Side-chain swaps in a nanobody against an HdeA/HdeB family protein

The target is an HdeA/HdeB family protein from Hyphomicrobiales: MFFRNALVAATVSFSAFAAHAADPIGIPACDDFLTKYEACISGKVPEAQKSMFQGQIDQMRKSWTDLAKNPQTKPSMEAMCKSSSDQMKTAVSAYGCTF

The starting binder is a 126-residue nanobody: QVQLQESGGGLVQAGGSLRLSCAASGSDFTIVYAGWYRQAPGKEREFVAGIGSDGDTKYADSVKGRFTISRDNAKNTVYLQMNSLKPEDTAVYYCAVFVLRISRGGVIFFYISLYWGQGTQVTVSS

Predicted complex (target, then binder):
Amino acid sequence: MFFRNALVAATVSFSAFAAHAADPIGIPACDDFLTKYEACISGKVPEAQKSMFQGQIDQMRKSWTDLAKNPQTKPSMEAMCKSSSDQMKTAVSAYGCTF
Amino acid sequence: QVQLQESGGGLVQAGGSLRLSCAASGSDFTIVYAGWYRQAPGKEREFVAGIGSDGDTKYADSVKGRFTISRDNAKNTVYLQMNSLKPEDTAVYYCAVFVLRISRGGVIFFYISLYWGQGTQVTVSS
């Protein structure tokens, strides 16, 4: 998300979305969940489905980052991400993923 | 998709009790985490209580011992029992649920989405 200030010049160039490395959310259970889910997609999910799952992860990461920065929702994030890991273990067991 | 319906708000005198309900409707979802949040006039929305899929609970310090969160998975409903209400508990209360959805049709994928209710007013008169 880029900007609030009016300083213009910069945005176009490259700063491209150096979303190459996923920024950590800063909540351990959430970062652990997303790391494992990405590994599951890249290693176990069929090729035809990978881009869709990656799109879902990107959406979750953005949403969860916003929630972790918001003082109203941050207190619930550790427990929410822990519950997500528990539920996902069952859902993706057929792919052999570890959560 | 998933719709949330809050109910149980209203006007009550200090020391009284109210029970809020948040019913989730839709198909092919599981609530993985649910919580209640509140926003008083002139303040930011704040966390009140949360409950995970295992039944583990967490409370804001200001409500510990007075509020109890619970869930009925068969009804996809989350409750907040509010006892010993104080005027400073006056707020709009929002339920928020994180749901896991499973898609079919030859593609299996799982995603978690956050849904908010529209809010229910709780007013505690002194």

The site is mostly helical. It combines aromatic and greasy target residues, including Y37, W64, M80, M88 and Y95, with polar ones such as Q56, S83 and Q87. Numbering runs sequentially along each chain, with no antibody scheme. Every complex here is a model, and every binding outcome is a prediction drawn from it. Each variant is built on the best design so far, the incumbent, and compared with it.

Should the I112V variant be considered a downgrade from the starting design? No, it is a predicted upgrade, and becomes the incumbent. In the binder's CDR3 loop, isoleucine touches target W64 and S84, while the smaller valine keeps W64 alone. Nearby, binder F110 gains target F33 and S84 and gives up V92, so the trim may let that ring settle differently.

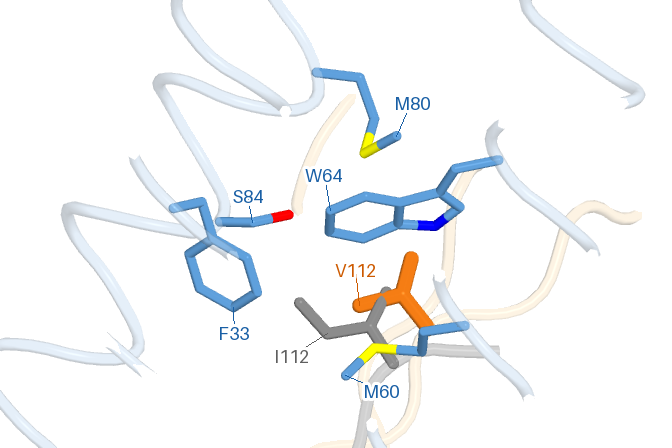
I112V near target F33, W64, M80 and S84, with the old side chain gray, the new one orange and target residues blue. Only one of the repeated predictions is pictured each time, with dashes for its possible hydrogen bonds; the text follows the consensus of the predictions, so the two can differ.

Suppose someone swaps in I108P. Would that be an upgrade? No, the prediction is more of a wash, and the incumbent stays. Proline rests against target Y95 just as isoleucine does. Elsewhere in CDR3, binder V107 and F109 gain contacts while F110 loses some, and these shifts may cancel.

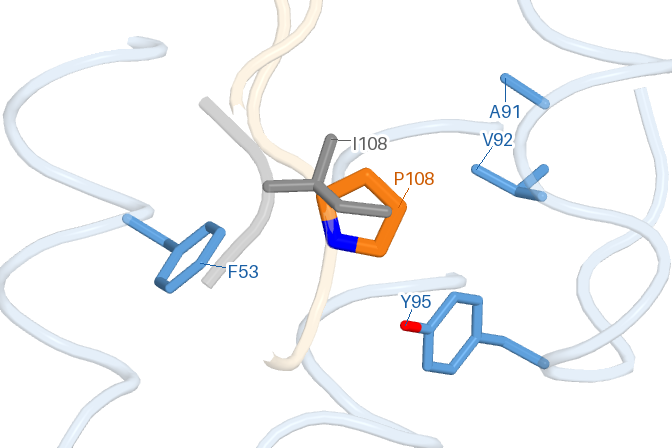
I108P beside target F53, A91, V92 and Y95.

Does Y33V do anything to binding at all? Yes, it strengthens predicted binding, and is kept. This CDR1 position holds on to target A79 and M80 but releases S76. Binder F98 now reaches target S76 and T73, and binder I108 gains a backbone hydrogen bond to target Q56. Removing the bulky tyrosine plausibly makes room for CDR3.

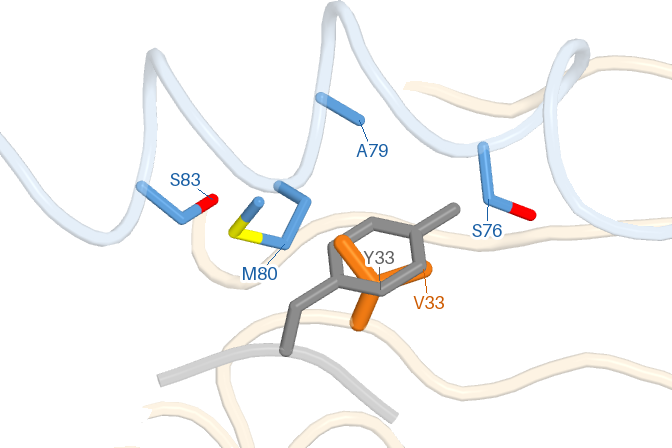
Y33V beside target S76, A79, M80 and S83.

Is F109L a downgrade from the incumbent? Yes, a predicted downgrade, so it is dropped. The CDR3 phenylalanine lies against target M52 and Q56, whereas leucine reaches only Q56. Methionine pairs well with aromatic rings, and losing that pairing may be the cost here.

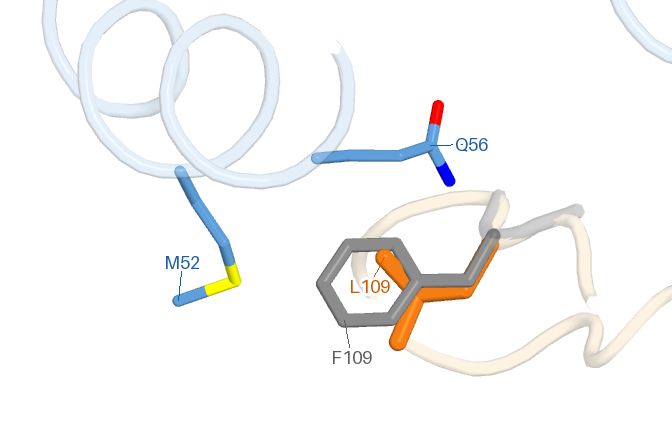
F109L with target M52 and Q56.

Suppose F109W, F110W and V112I go into CDR3 together. Would that be an upgrade? No, it is a large predicted downgrade. Binder W109 keeps the same partners, and I112 adds target W64. Binder W110 trades target A91 and V92 for F33, M60 and a backbone hydrogen bond to Q56, while binder I108 loses its own bond to that glutamine. Three larger side chains may crowd the loop, but no single swap can be blamed.

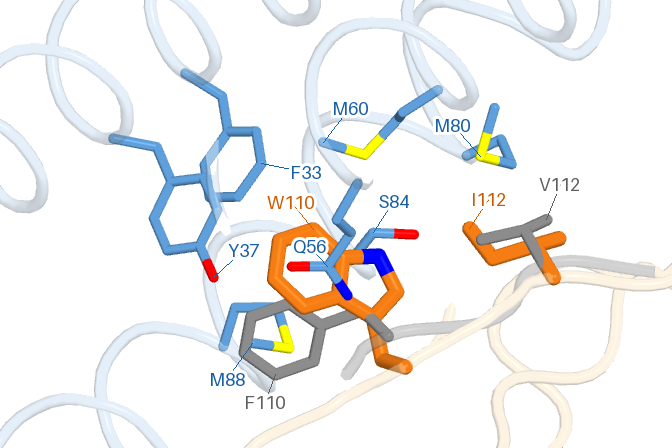
F110W and V112I among target F33, Y37, Q56, M60, M80 and M88.

Does L114K affect binding at all? Yes, it sharply weakens it in the model. The CDR3 leucine only grazes target L67 and T73, and the lysine variant cannot be placed reliably, so its contacts are unknown. A charge may be poorly tolerated beside the target's greasy L67.

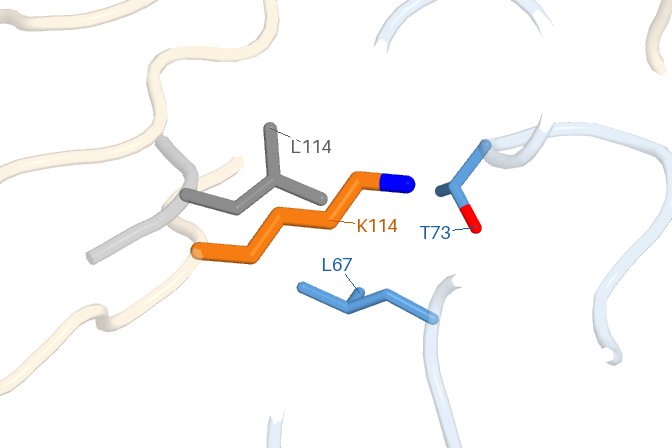
L114K near target L67 and T73.

Should the combination of F98M, R104K and I108L count as a downgrade? Yes, a large one by prediction. In the incumbent's CDR3, F98 sits against target L67, T73, S76 and M80, R104 brushes target A91, and I108 meets target Q56 and A91. The variant yields no trustworthy pose. Losing the well-surrounded ring is a plausible cause, though the swaps are not separated here.

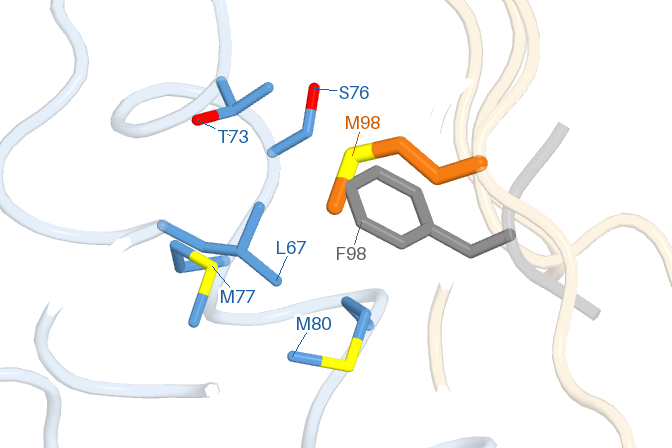
F98M among target L67, T73, S76, M77 and M80.

Suppose I108L goes in alone. Is that an upgrade? No, a predicted downgrade. Leucine spreads over target M88, A91, V92 and Y95, but the backbone hydrogen bond to target Q56 disappears, and binder F110 loses A91 and V92. Binder D54 also approaches the like-charged target D86. The leucine seems to gain its contacts at a neighbor's expense.

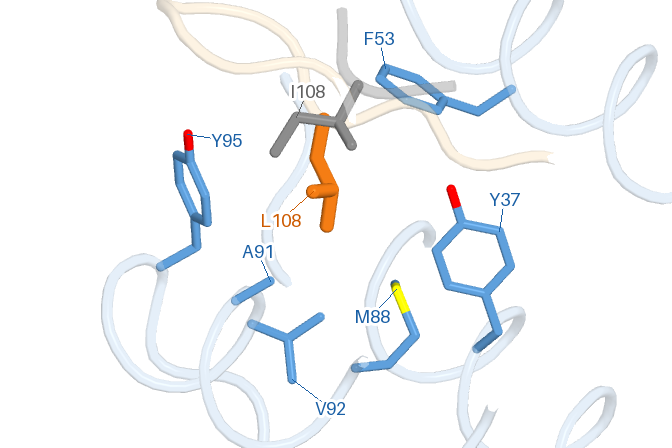
I108L beside target M88, A91, V92 and Y95.

Does T30N do anything to binding? Yes, it strengthens modelled binding and joins the incumbent. The CDR1 threonine hardly reaches target Q87, while asparagine forms a hydrogen bond with it. Its amide extends farther and can both donate and accept, which probably suits the glutamine.

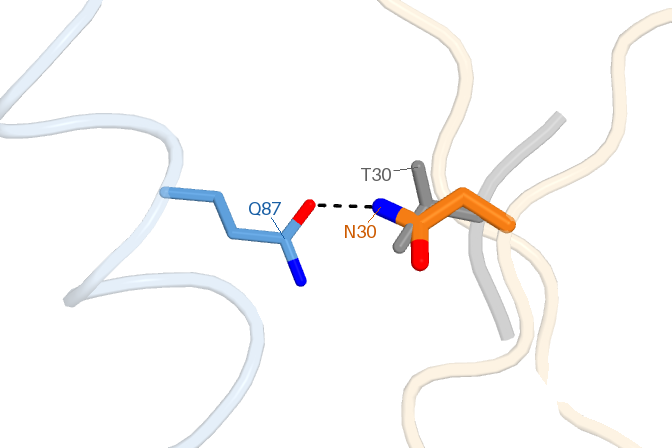
T30N next to target Q87.

Is I108P a downgrade on this newer incumbent? No, it is predicted to be essentially a lateral move, and is not kept. Proline retains the backbone hydrogen bond to target Q56 and exchanges target Y95 for F53, apparently an even trade of aromatic partners.

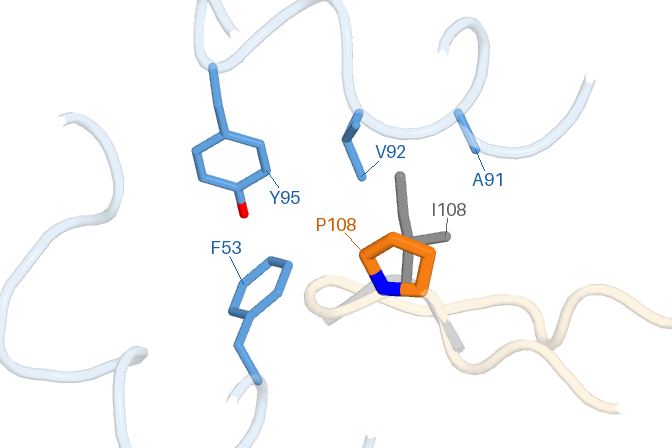
I108P with target F53, A91, V92 and Y95.

Suppose someone swaps in F110Y. Would binding improve? No, it is expected to get far worse. Phenylalanine nestles among target Y37, M88, A91 and V92, and the tyrosine variant has no dependable placement. The only addition is a hydroxyl, which suggests that this greasy pocket lacks either room or a hydrogen-bond partner for it.

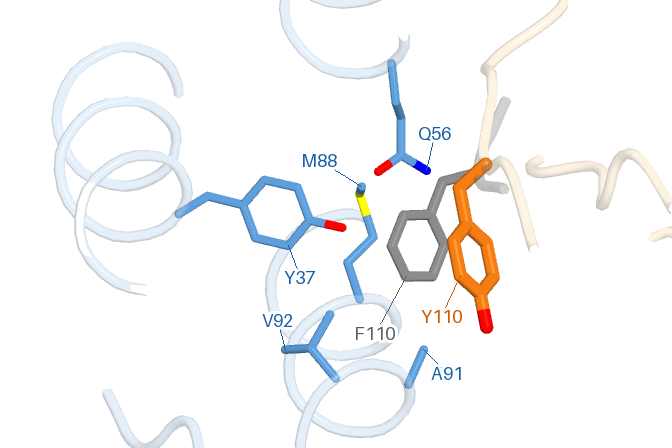
F110Y among target Y37, Q56, M88, A91 and V92.

Does L114F make any difference? Yes, it greatly weakens predicted binding. The ring presses on target T73, but binder N30 loses its hydrogen bond to target Q87, and binder K58 stops leaning on target P75. Since both lysine and phenylalanine fare badly, leucine may help position CDR3 despite touching the target so lightly.

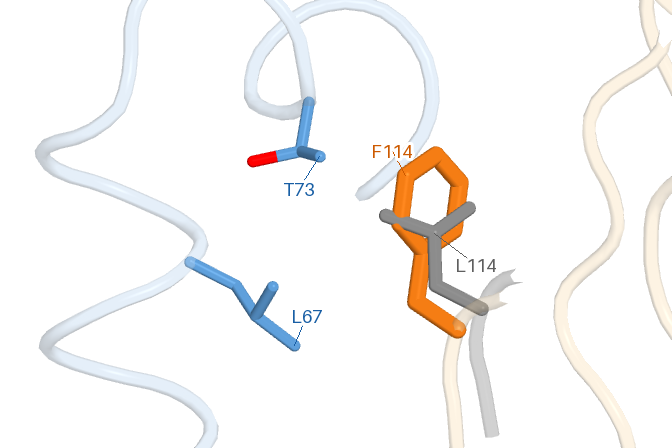
L114F near target L67 and T73.

Should V107I, I108P and Y111T together be considered a downgrade? No, they are a predicted upgrade, and all three carry forward. Binder residue 107 moves from target M52 and F53 to K44, V45 and Y95. Binder P108 lies against target A91, V92 and Y95, with the backbone hydrogen bond switching from target Q56 to Y37. Binder T111 skims target M60, where tyrosine had no lasting contact. The loop appears to reseat itself. Proline alone was neutral twice, so the gain probably needs one or both of the other swaps.

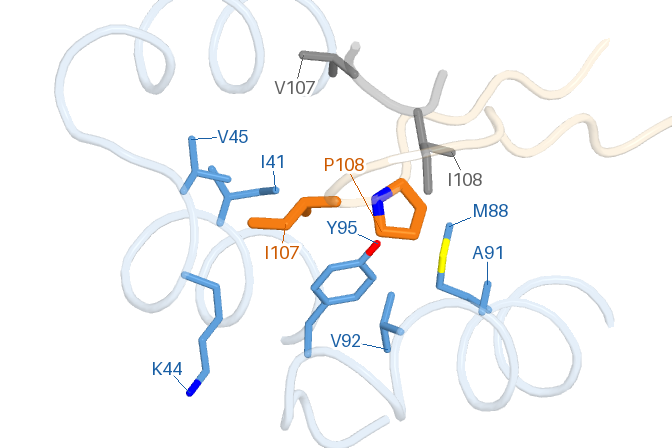
I108P and V107I among target K44, V45, A91, V92 and Y95.

Suppose F110I goes in. Would that be an upgrade? No, a computed downgrade. The binder's phenylalanine by now touches target F33, Y37, M60, W64 and M88, and isoleucine loses M60 and W64. It is suitably greasy but seems too short to fill the pocket.

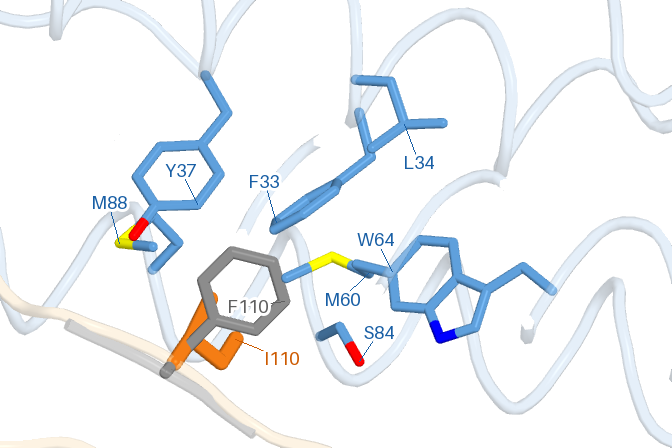
F110I among target F33, Y37, M60, W64 and M88.

Does S53Y do anything to binding at all? Not really, it is neutral in the model, and serine stays. This CDR2 position loses its side-chain hydrogen bond to target S83 but keeps the backbone one, which may be the bond that matters more.

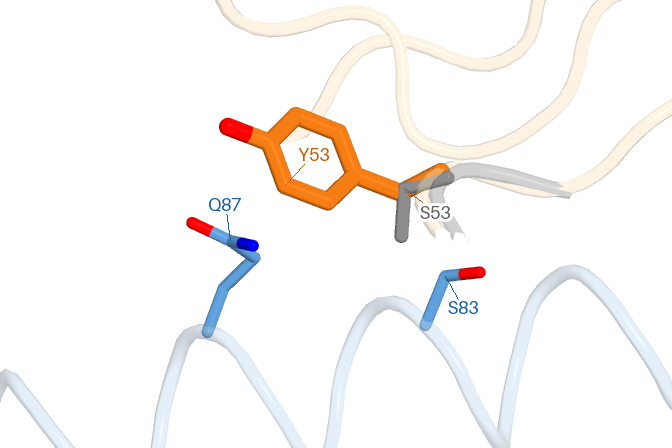
S53Y near target S83 and Q87.

Is F29L a downgrade? No, it is a predicted upgrade and enters the incumbent. Neither side chain at this CDR1 position makes a lasting contact with the target, and the only change elsewhere is that binder F98 leaves target T73. The contacts do not explain the gain.

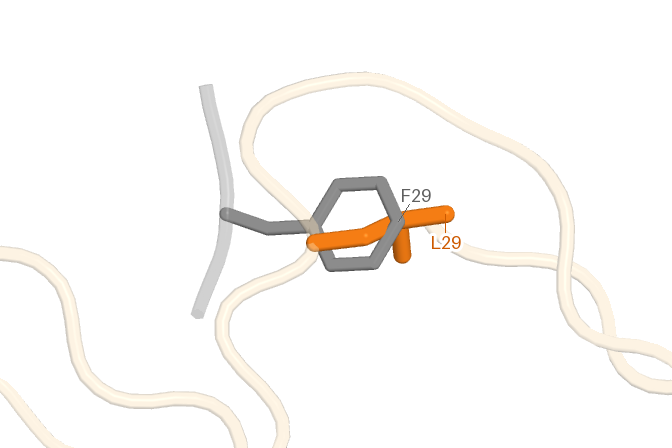
F29L, with no target residue close enough to draw.

Suppose someone combines R104S, G105R and F109L in CDR3. Would that be an upgrade? No, the prediction is a wash, and the incumbent stands. Binder position 104 stays clear of the target, R105 grazes target M52 where glycine had no steady partner, and L109 has a lighter hold on target Q56 than phenylalanine. Binder G106 shifts its backbone hydrogen bond from target Y95 to Q49. F109L hurt earlier, so either its companions compensate or the ring matters less now that it has left target M52.

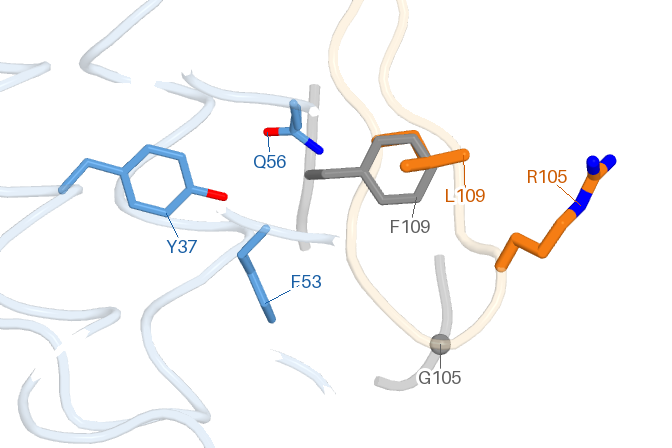
F109L and G105R with target Y37, F53 and Q56.

The best design overall carries F29L, T30N, Y33V, V107I, I108P, Y111T and I112V. It has a confidently modelled interface and is predicted to bind far better than the starting nanobody: QVQLQESGGGLVQAGGSLRLSCAASGSDLNIVVAGWYRQAPGKEREFVAGIGSDGDTKYADSVKGRFTISRDNAKNTVYLQMNSLKPEDTAVYYCAVFVLRISRGGIPFFTVSLYWGQGTQVTVSS

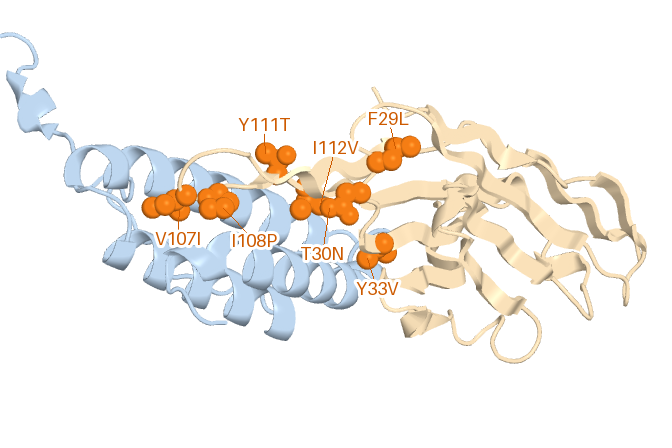
The whole final complex, with the target pale blue, the binder pale orange and side chains that differ from the start as orange spheres.

The predictions favor a hydrophobic CDR3 with closely fitted side chains. Its anchor is phenylalanine at 110, lodged among target F33, Y37, M60, W64 and M88. Binder I107 and P108, adopted along with T111, cover the patch around target Y95 and make backbone hydrogen bonds to target Y95 and Y37. Around target M80, the models prefer small valines at binder positions 33 and 112, alongside the F98 ring. Polar contacts complete the interface: binder N30 bonds to target Q87, binder V32 and S53 bond to target S83, and binder D54 forms a salt bridge with target K82.

On the binder, the predictions argue against a hydroxyl or a shorter side chain at 110, leucine at 108, and enlarging 109, 110 and 112 at once. They also favor leucine over phenylalanine at 29, and over both lysine and phenylalanine at 114, even though these positions have little or no contact with the target.